The target is a PemK/MazF family toxin from a type II toxin-antitoxin system of Faecalibaculum rodentium. The site is a patch of strands and neighbouring loops where hydrophobic side chains lie among polar and charged ones.

Target sequence: MEDKEIKRGDVFWVDVPAFTRHVAQKIRPCVVISNDRVNKTDNNIMVVPLTHSIKRLDLACNVMVDSLHSVAKCNTVMTVGRELILSKYSEVTQWELQHISAAVATHICG

The starting design, an 84-residue minibinder: SQLDLFMAEVRAVTTKKQLKKFFKKLRAYTKKNFDTEDPEVKDLFYMLNGMIPSVGDDLDDDDFQTYKPAGLHIAEILKEIANQ

The binder meets the site with its third and fourth helices. All structures and outcomes here are computed predictions, and none comes from an experiment. Each step makes one mutation in the incumbent, the best design so far.

Binder Met47, on helix 3, rests against the target's Trp13, Leu86 and Ser87. Would Met47→Asn improve predicted binding? No, it's a setback, and the starting design stays. The variant cannot be placed reliably on the target. A short, polar amide is probably a poor partner for tryptophan and leucine.

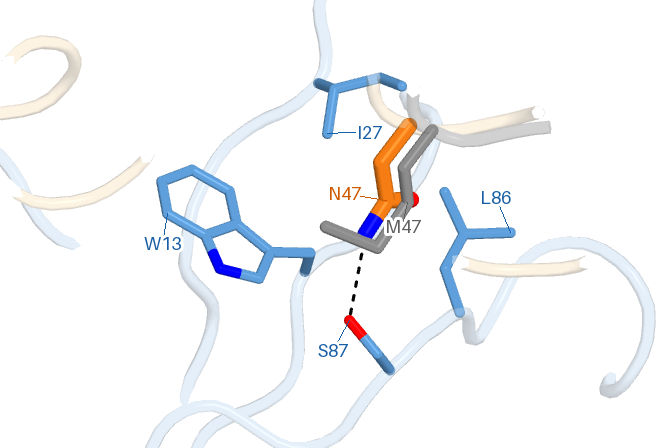
Met47→Asn, with the old side chain in gray, the new one in orange, and target Trp13, Ile27, Leu86 and Ser87 in blue. Dashes in these pictures mark polar contacts in a single prediction; some don't hold up in repeat predictions, and the text doesn't count them.

Further along helix 3, Ser54 only grazes target Gln25, Lys26 and Ile27. True or false: Ser54→Gln is predicted to outperform the incumbent? True, by a wide margin, and it is carried forward. The glutamine hydrogen-bonds to the backbone of Gln25 and Ile27 and to the Gln25 side chain, and lies against Lys26. Its longer reach may help, as may its greater preference for helices.

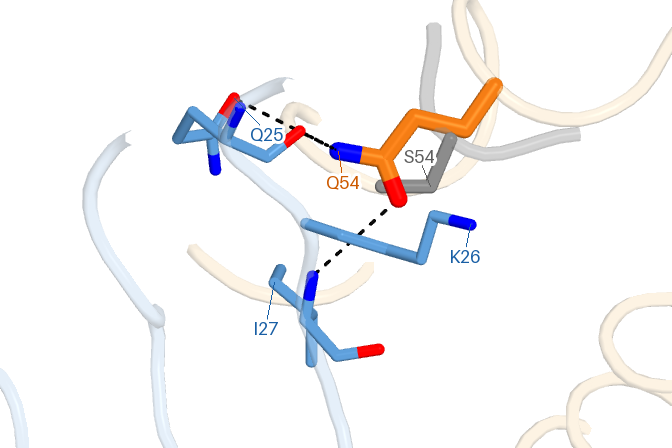
Ser54→Gln with target Gln25, Lys26 and Ile27.

Gln54→Lys replaces that amide, bonded to target Gln25 and Ile27, with a positive charge. Is modelled binding better, or not? It is about the same, so Gln54 stays. The lysine finds no lasting contact with the target. The tie suggests that glutamine's hydrogen bonds are not the whole story, and that length or helix preference, shared by both residues, counts too.

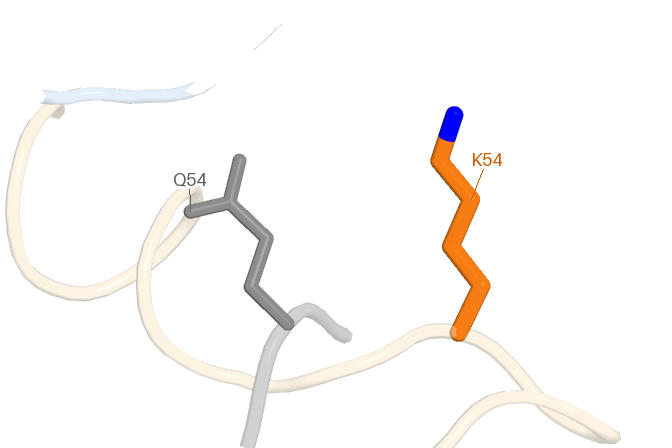
Gln54→Lys, with the old binder laid onto the new pose and no target residue close enough to draw.

Asp43, on binder helix 3, forms a salt bridge with target Lys4 and touches Leu86. Does Asp43→Ala improve predicted recognition of the target? No, recognition is essentially unaffected, and Asp43 remains. Alanine keeps the Leu86 contact without the salt bridge, so that charge pair seems to add little.

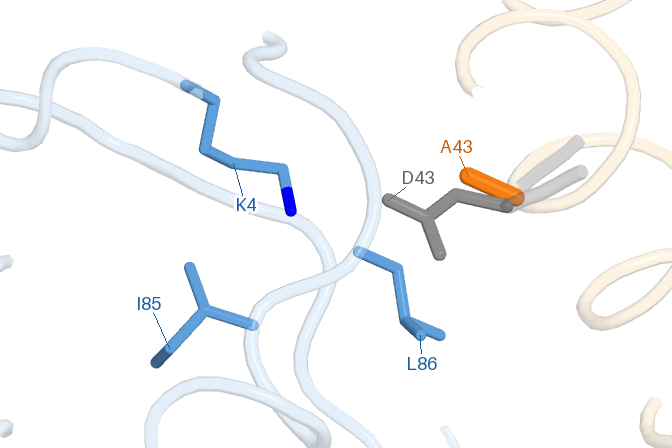
Asp43→Ala beside target Lys4, Ile85 and Leu86.

In the incumbent, Met47 sits against target Trp13 and Leu86. Is Met47→Tyr expected to gain affinity? No, predicted affinity drops sharply, and no dependable bound arrangement emerges. A rigid, bulky ring may not fit where methionine can bend into place.

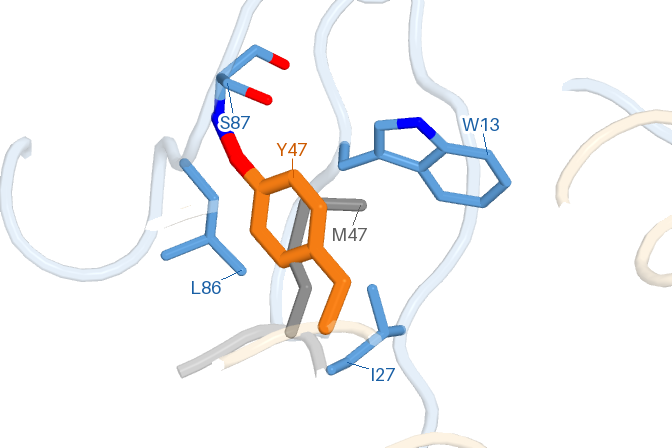
Met47→Tyr with target Trp13, Ile27, Leu86 and Ser87.

On binder helix 4, Thr66 nestles against target Trp13 and Pro29. Would swapping the incumbent for the Thr66→Lys variant improve modelled binding? No, it's a major setback, leaving the binder's position uncertain. A long, charged side chain probably cannot be accommodated against these nonpolar rings.

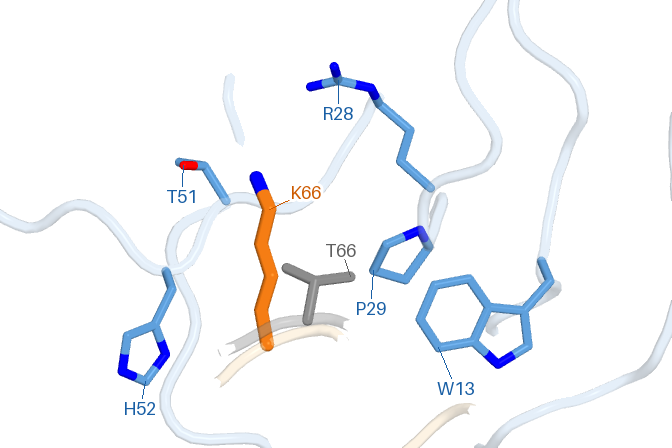
Thr66→Lys among target Trp13, Arg28, Pro29, Thr51 and His52.

Gly50, on binder helix 3, hardly reaches target Ile27. True or false: Gly50→Val would beat the incumbent in predicted binding? True, by a lot, and Val50 joins Gln54 in the incumbent. Valine presses on target Gln25 and Ile27, and binder Tyr67 also settles against Ile27. Meanwhile binder Met51 leaves Trp13, and Gln54 lets go of Lys26 and the Ile27 backbone. Valine likely fills a gap beside a hydrophobic side chain, and replacing glycine may also steady the helix.

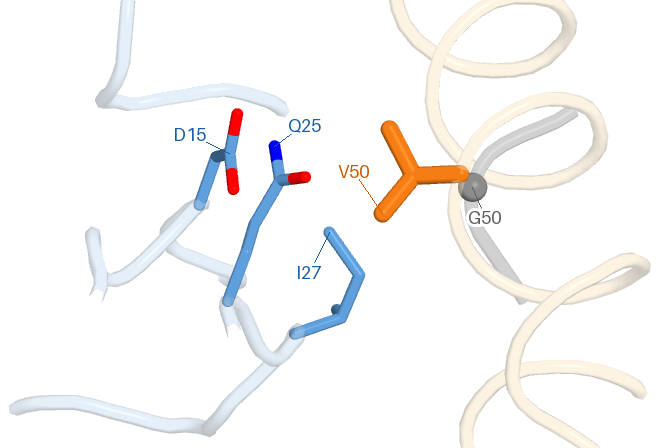
Gly50→Val with target Asp15, Gln25 and Ile27.

Binder Asp43 still pairs with target Lys4 and touches Leu86. Is computed binding better after Asp43→Glu, or not? It's much worse. Glutamate keeps both the salt bridge and the Leu86 contact, so the contacts don't explain the drop. Since alanine is tolerated here, the extra length may be the problem.

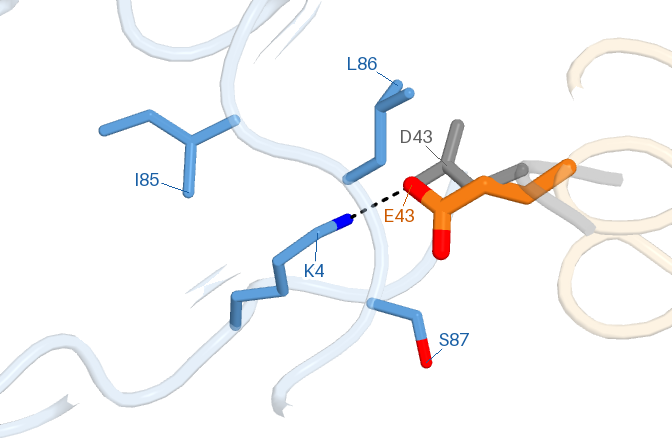
Asp43→Glu near target Lys4, Ile85, Leu86 and Ser87.

Asp63, on binder helix 4, lies against target Lys26 and forms salt bridges with it and Arg28. Does Asp63→Asn confer better recognition in the model? No, predicted recognition worsens. Asparagine still touches Lys26 and hydrogen-bonds to Arg28, but the salt bridges go, and binder Val50 loses target Gln25. With the shape so similar, this basic patch appears to prefer a negative charge.

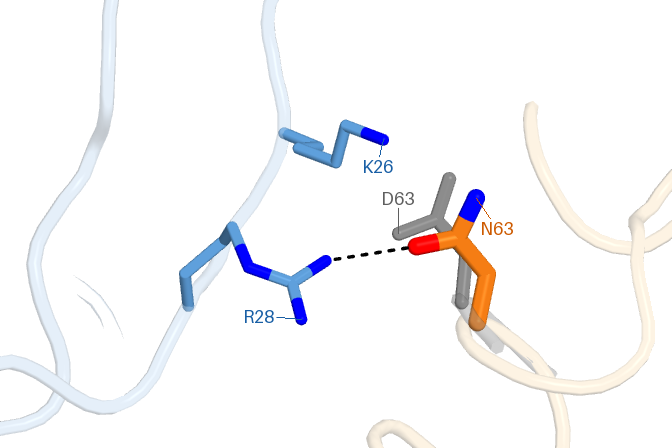
Asp63→Asn with target Lys26 and Arg28.

Pro39, on helix 3, has no consistent target contact in this incumbent. Is Pro39→Lys a predicted gain in affinity? No, computed affinity is about level, and proline stays. The lysine makes a salt bridge with target Asp3, but such a pair at the rim, probably exposed to water, may be worth little.

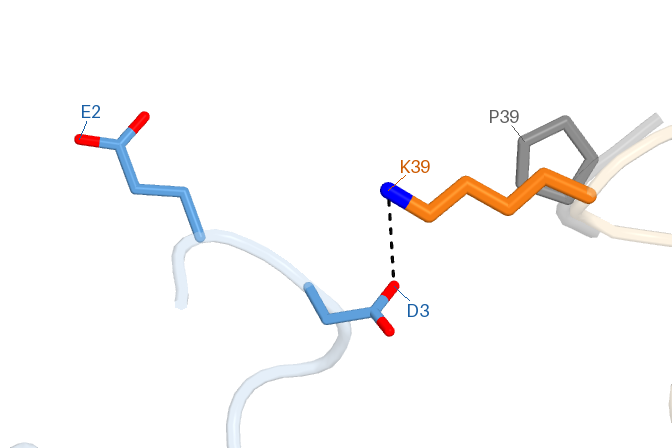
Pro39→Lys beside target Glu2 and Asp3.

Met51, on binder helix 3, leans on target Ile27. Would Met51→Phe give a better predicted binder? No, a weaker one in the model. Phenylalanine still meets Ile27, as binder Met47 now does, but binder Tyr67 loses its packing and hydrogen bond there, and Val50 loses target Gln25. The ring seems to crowd its neighbours out of position.

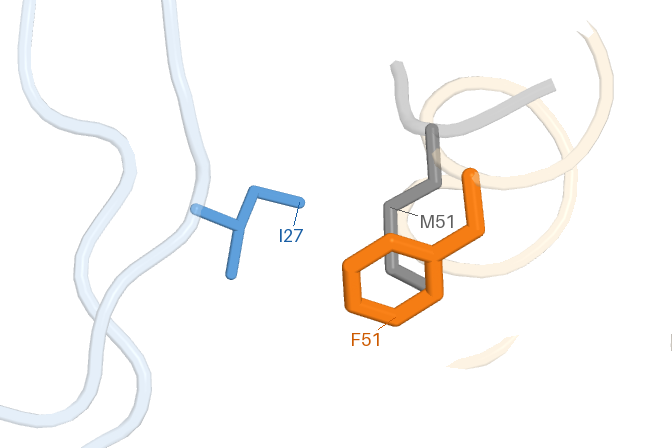
Met51→Phe with target Ile27.

Tyr67, on binder helix 4, covers target Ile27 and hydrogen-bonds to its backbone. True or false: Tyr67→Phe is expected to bind better than the incumbent? False, it is predicted to underperform. The ring trades Ile27 for target Lys26, and binder Val50 slips off Gln25. Tyrosine's hydroxyl probably holds the ring in place by bonding to the strand.

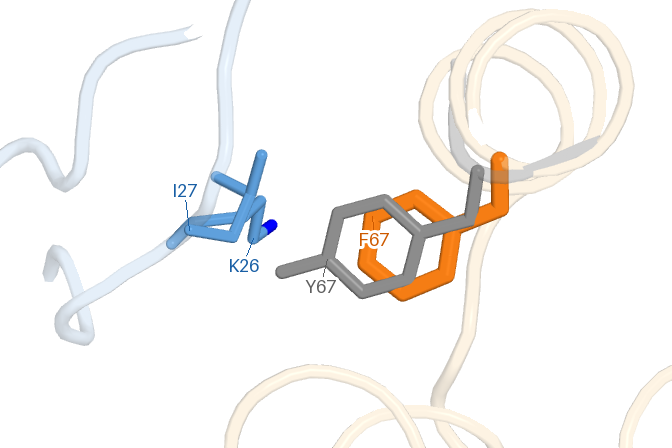
Tyr67→Phe with target Lys26 and Ile27.

Asp60 sits in a binder loop and just brushes target Lys26. Is predicted binding better after Asp60→Leu, or not? It is effectively unchanged, and the aspartate is kept. Leucine makes no stable contact, suggesting that this position is too peripheral for its chemistry to matter much.

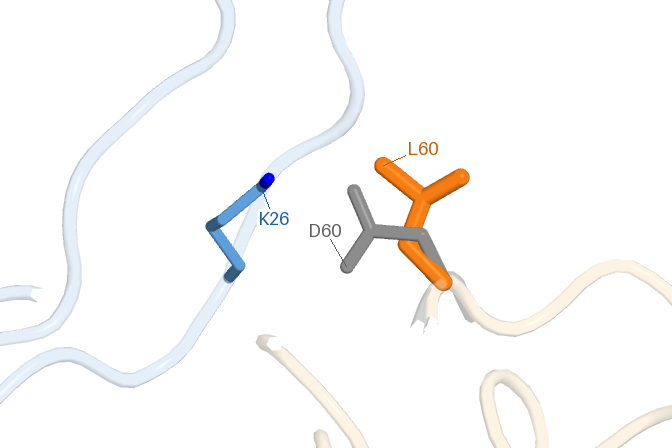
Asp60→Leu with target Lys26.

Tyr67→Lys removes the binder ring and hydroxyl that engage target Ile27. Does it improve modelled recognition? No, recognition worsens greatly, with no trustworthy placement for the binder. Lysine lacks the flat aromatic face, and its charge may be unwelcome near target Lys26.

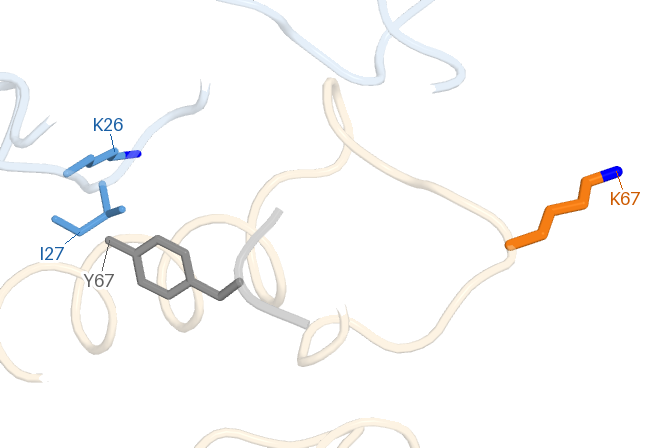
Tyr67→Lys, with the variant laid onto the earlier design's pose beside target Lys26 and Ile27.

Pro69, in binder helix 4, makes only glancing contact with target Trp13, His52 and Tyr89. Does Pro69→Asp raise predicted affinity? Yes, it does, and this variant becomes the incumbent. Aspartate lies against Trp13 and hydrogen-bonds to His52, although binder Asp62 loses a salt bridge with target Arg28. The gain may come from the new contacts, from relieving the helix of a proline, or from both.

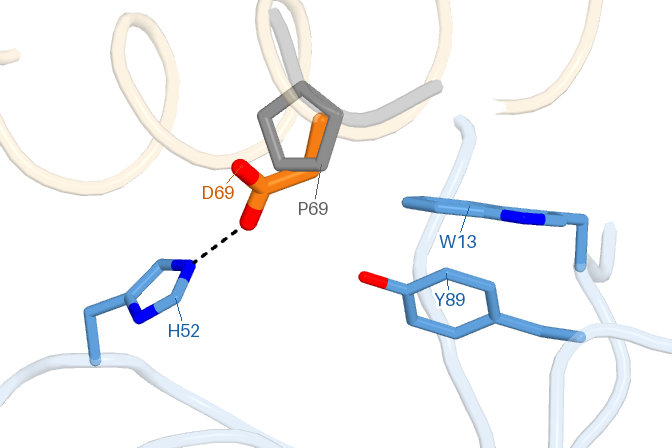
Pro69→Asp among target Trp13, His52 and Tyr89.

One helical turn away, binder Gln65 rests on target His52. Would switching to the Gln65→Asn variant improve computed binding? No, it's a lateral change, and Gln65 stays. The shorter amide scarcely reaches His52, while binder Asp62 regains its salt bridge with target Arg28. These shifts may cancel, or both may be minor.

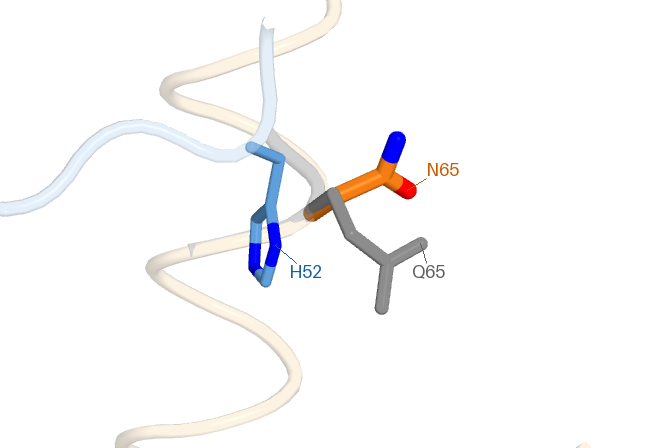
Gln65→Asn with target His52.

Binder Met47 remains tucked against target Trp13 and Leu86. True or false: Met47→Phe would outdo the incumbent in modelled binding? False, it falls far behind. The ring keeps both contacts and adds target Ile27, but its neighbours shift. Binder Asp43 comes off Leu86, Tyr46 stops packing against target Asp15, and Gln54 moves its backbone hydrogen bond from Gln25 to Ile27. As with tyrosine, a ring here seems too bulky for helix 3 to sit well.

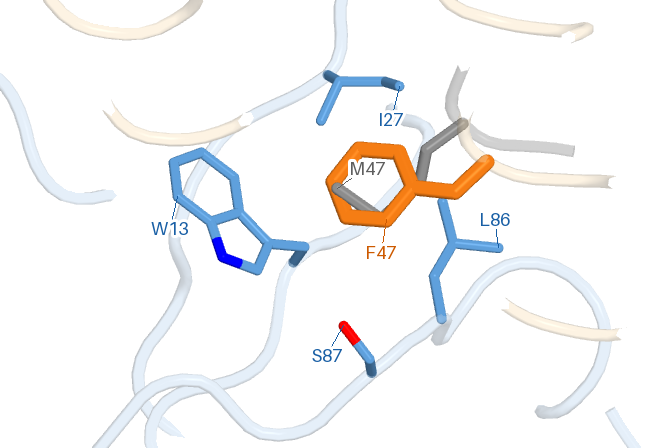
Met47→Phe with target Trp13, Ile27, Leu86 and Ser87.

Ile77, on binder helix 4, only skims target Ser87. Is predicted binding better after Ile77→Gln, or not? It is much the same, and the incumbent stands. Glutamine's contact with Ser87 is just as faint, so the position probably lies outside the working interface.

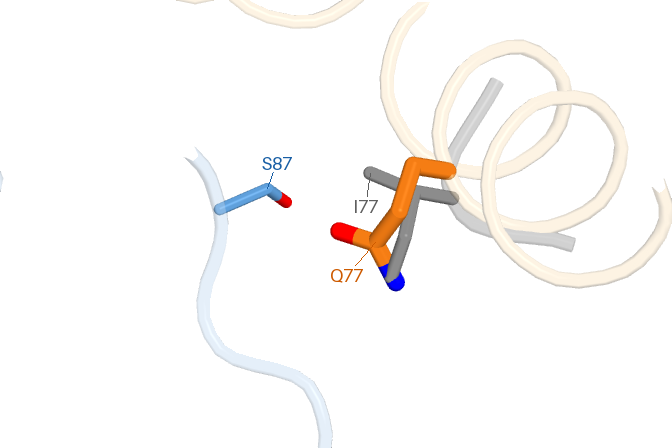
Ile77→Gln with target Ser87.

The best design of the series carries Gly50→Val + Ser54→Gln + Pro69→Asp. It has a confidently modelled interface and is predicted to bind far better than the start.

Its sequence: SQLDLFMAEVRAVTTKKQLKKFFKKLRAYTKKNFDTEDPEVKDLFYMLNVMIPQVGDDLDDDDFQTYKDAGLHIAEILKEIANQ

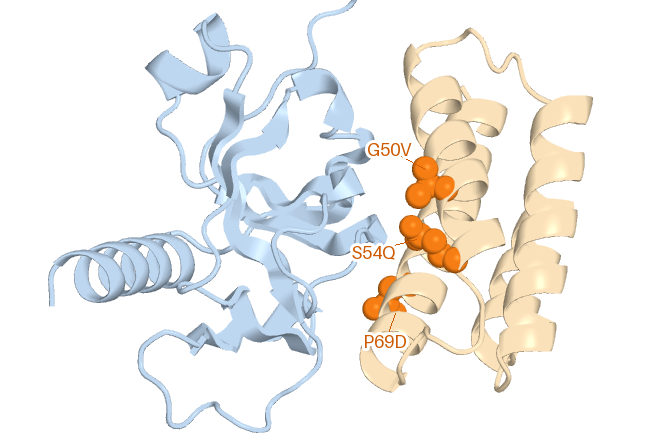
The whole final complex, with the target in pale blue, the binder in pale orange, and side chains that differ from the start as orange spheres.

The predictions favor a binder that fits closely around the target's Trp13 and Ile27. Against Trp13, that means flexible, hydrophobic methionine at binder position 47 and compact threonine at 66. Around Ile27, it means valine at 50, methionine at 51 and tyrosine at 67, with its hydroxyl reaching the target backbone. Beside this core, they favor aspartate at 63, facing target Lys26 and Arg28, and aspartate over proline at 69, facing His52. Position 54 prefers a longer side chain than serine, with glutamine and lysine doing about equally well.

The mutations tried at binder positions 39, 60, 65 and 77 make little predicted difference, as does alanine at 43. The choices to avoid are aromatic rings at 47 or 51, asparagine at 47 or 63, lysine at 66 or 67, phenylalanine at 67 and glutamate at 43. At this site, an added contact appears to count for less than a side chain that fits among its neighbours.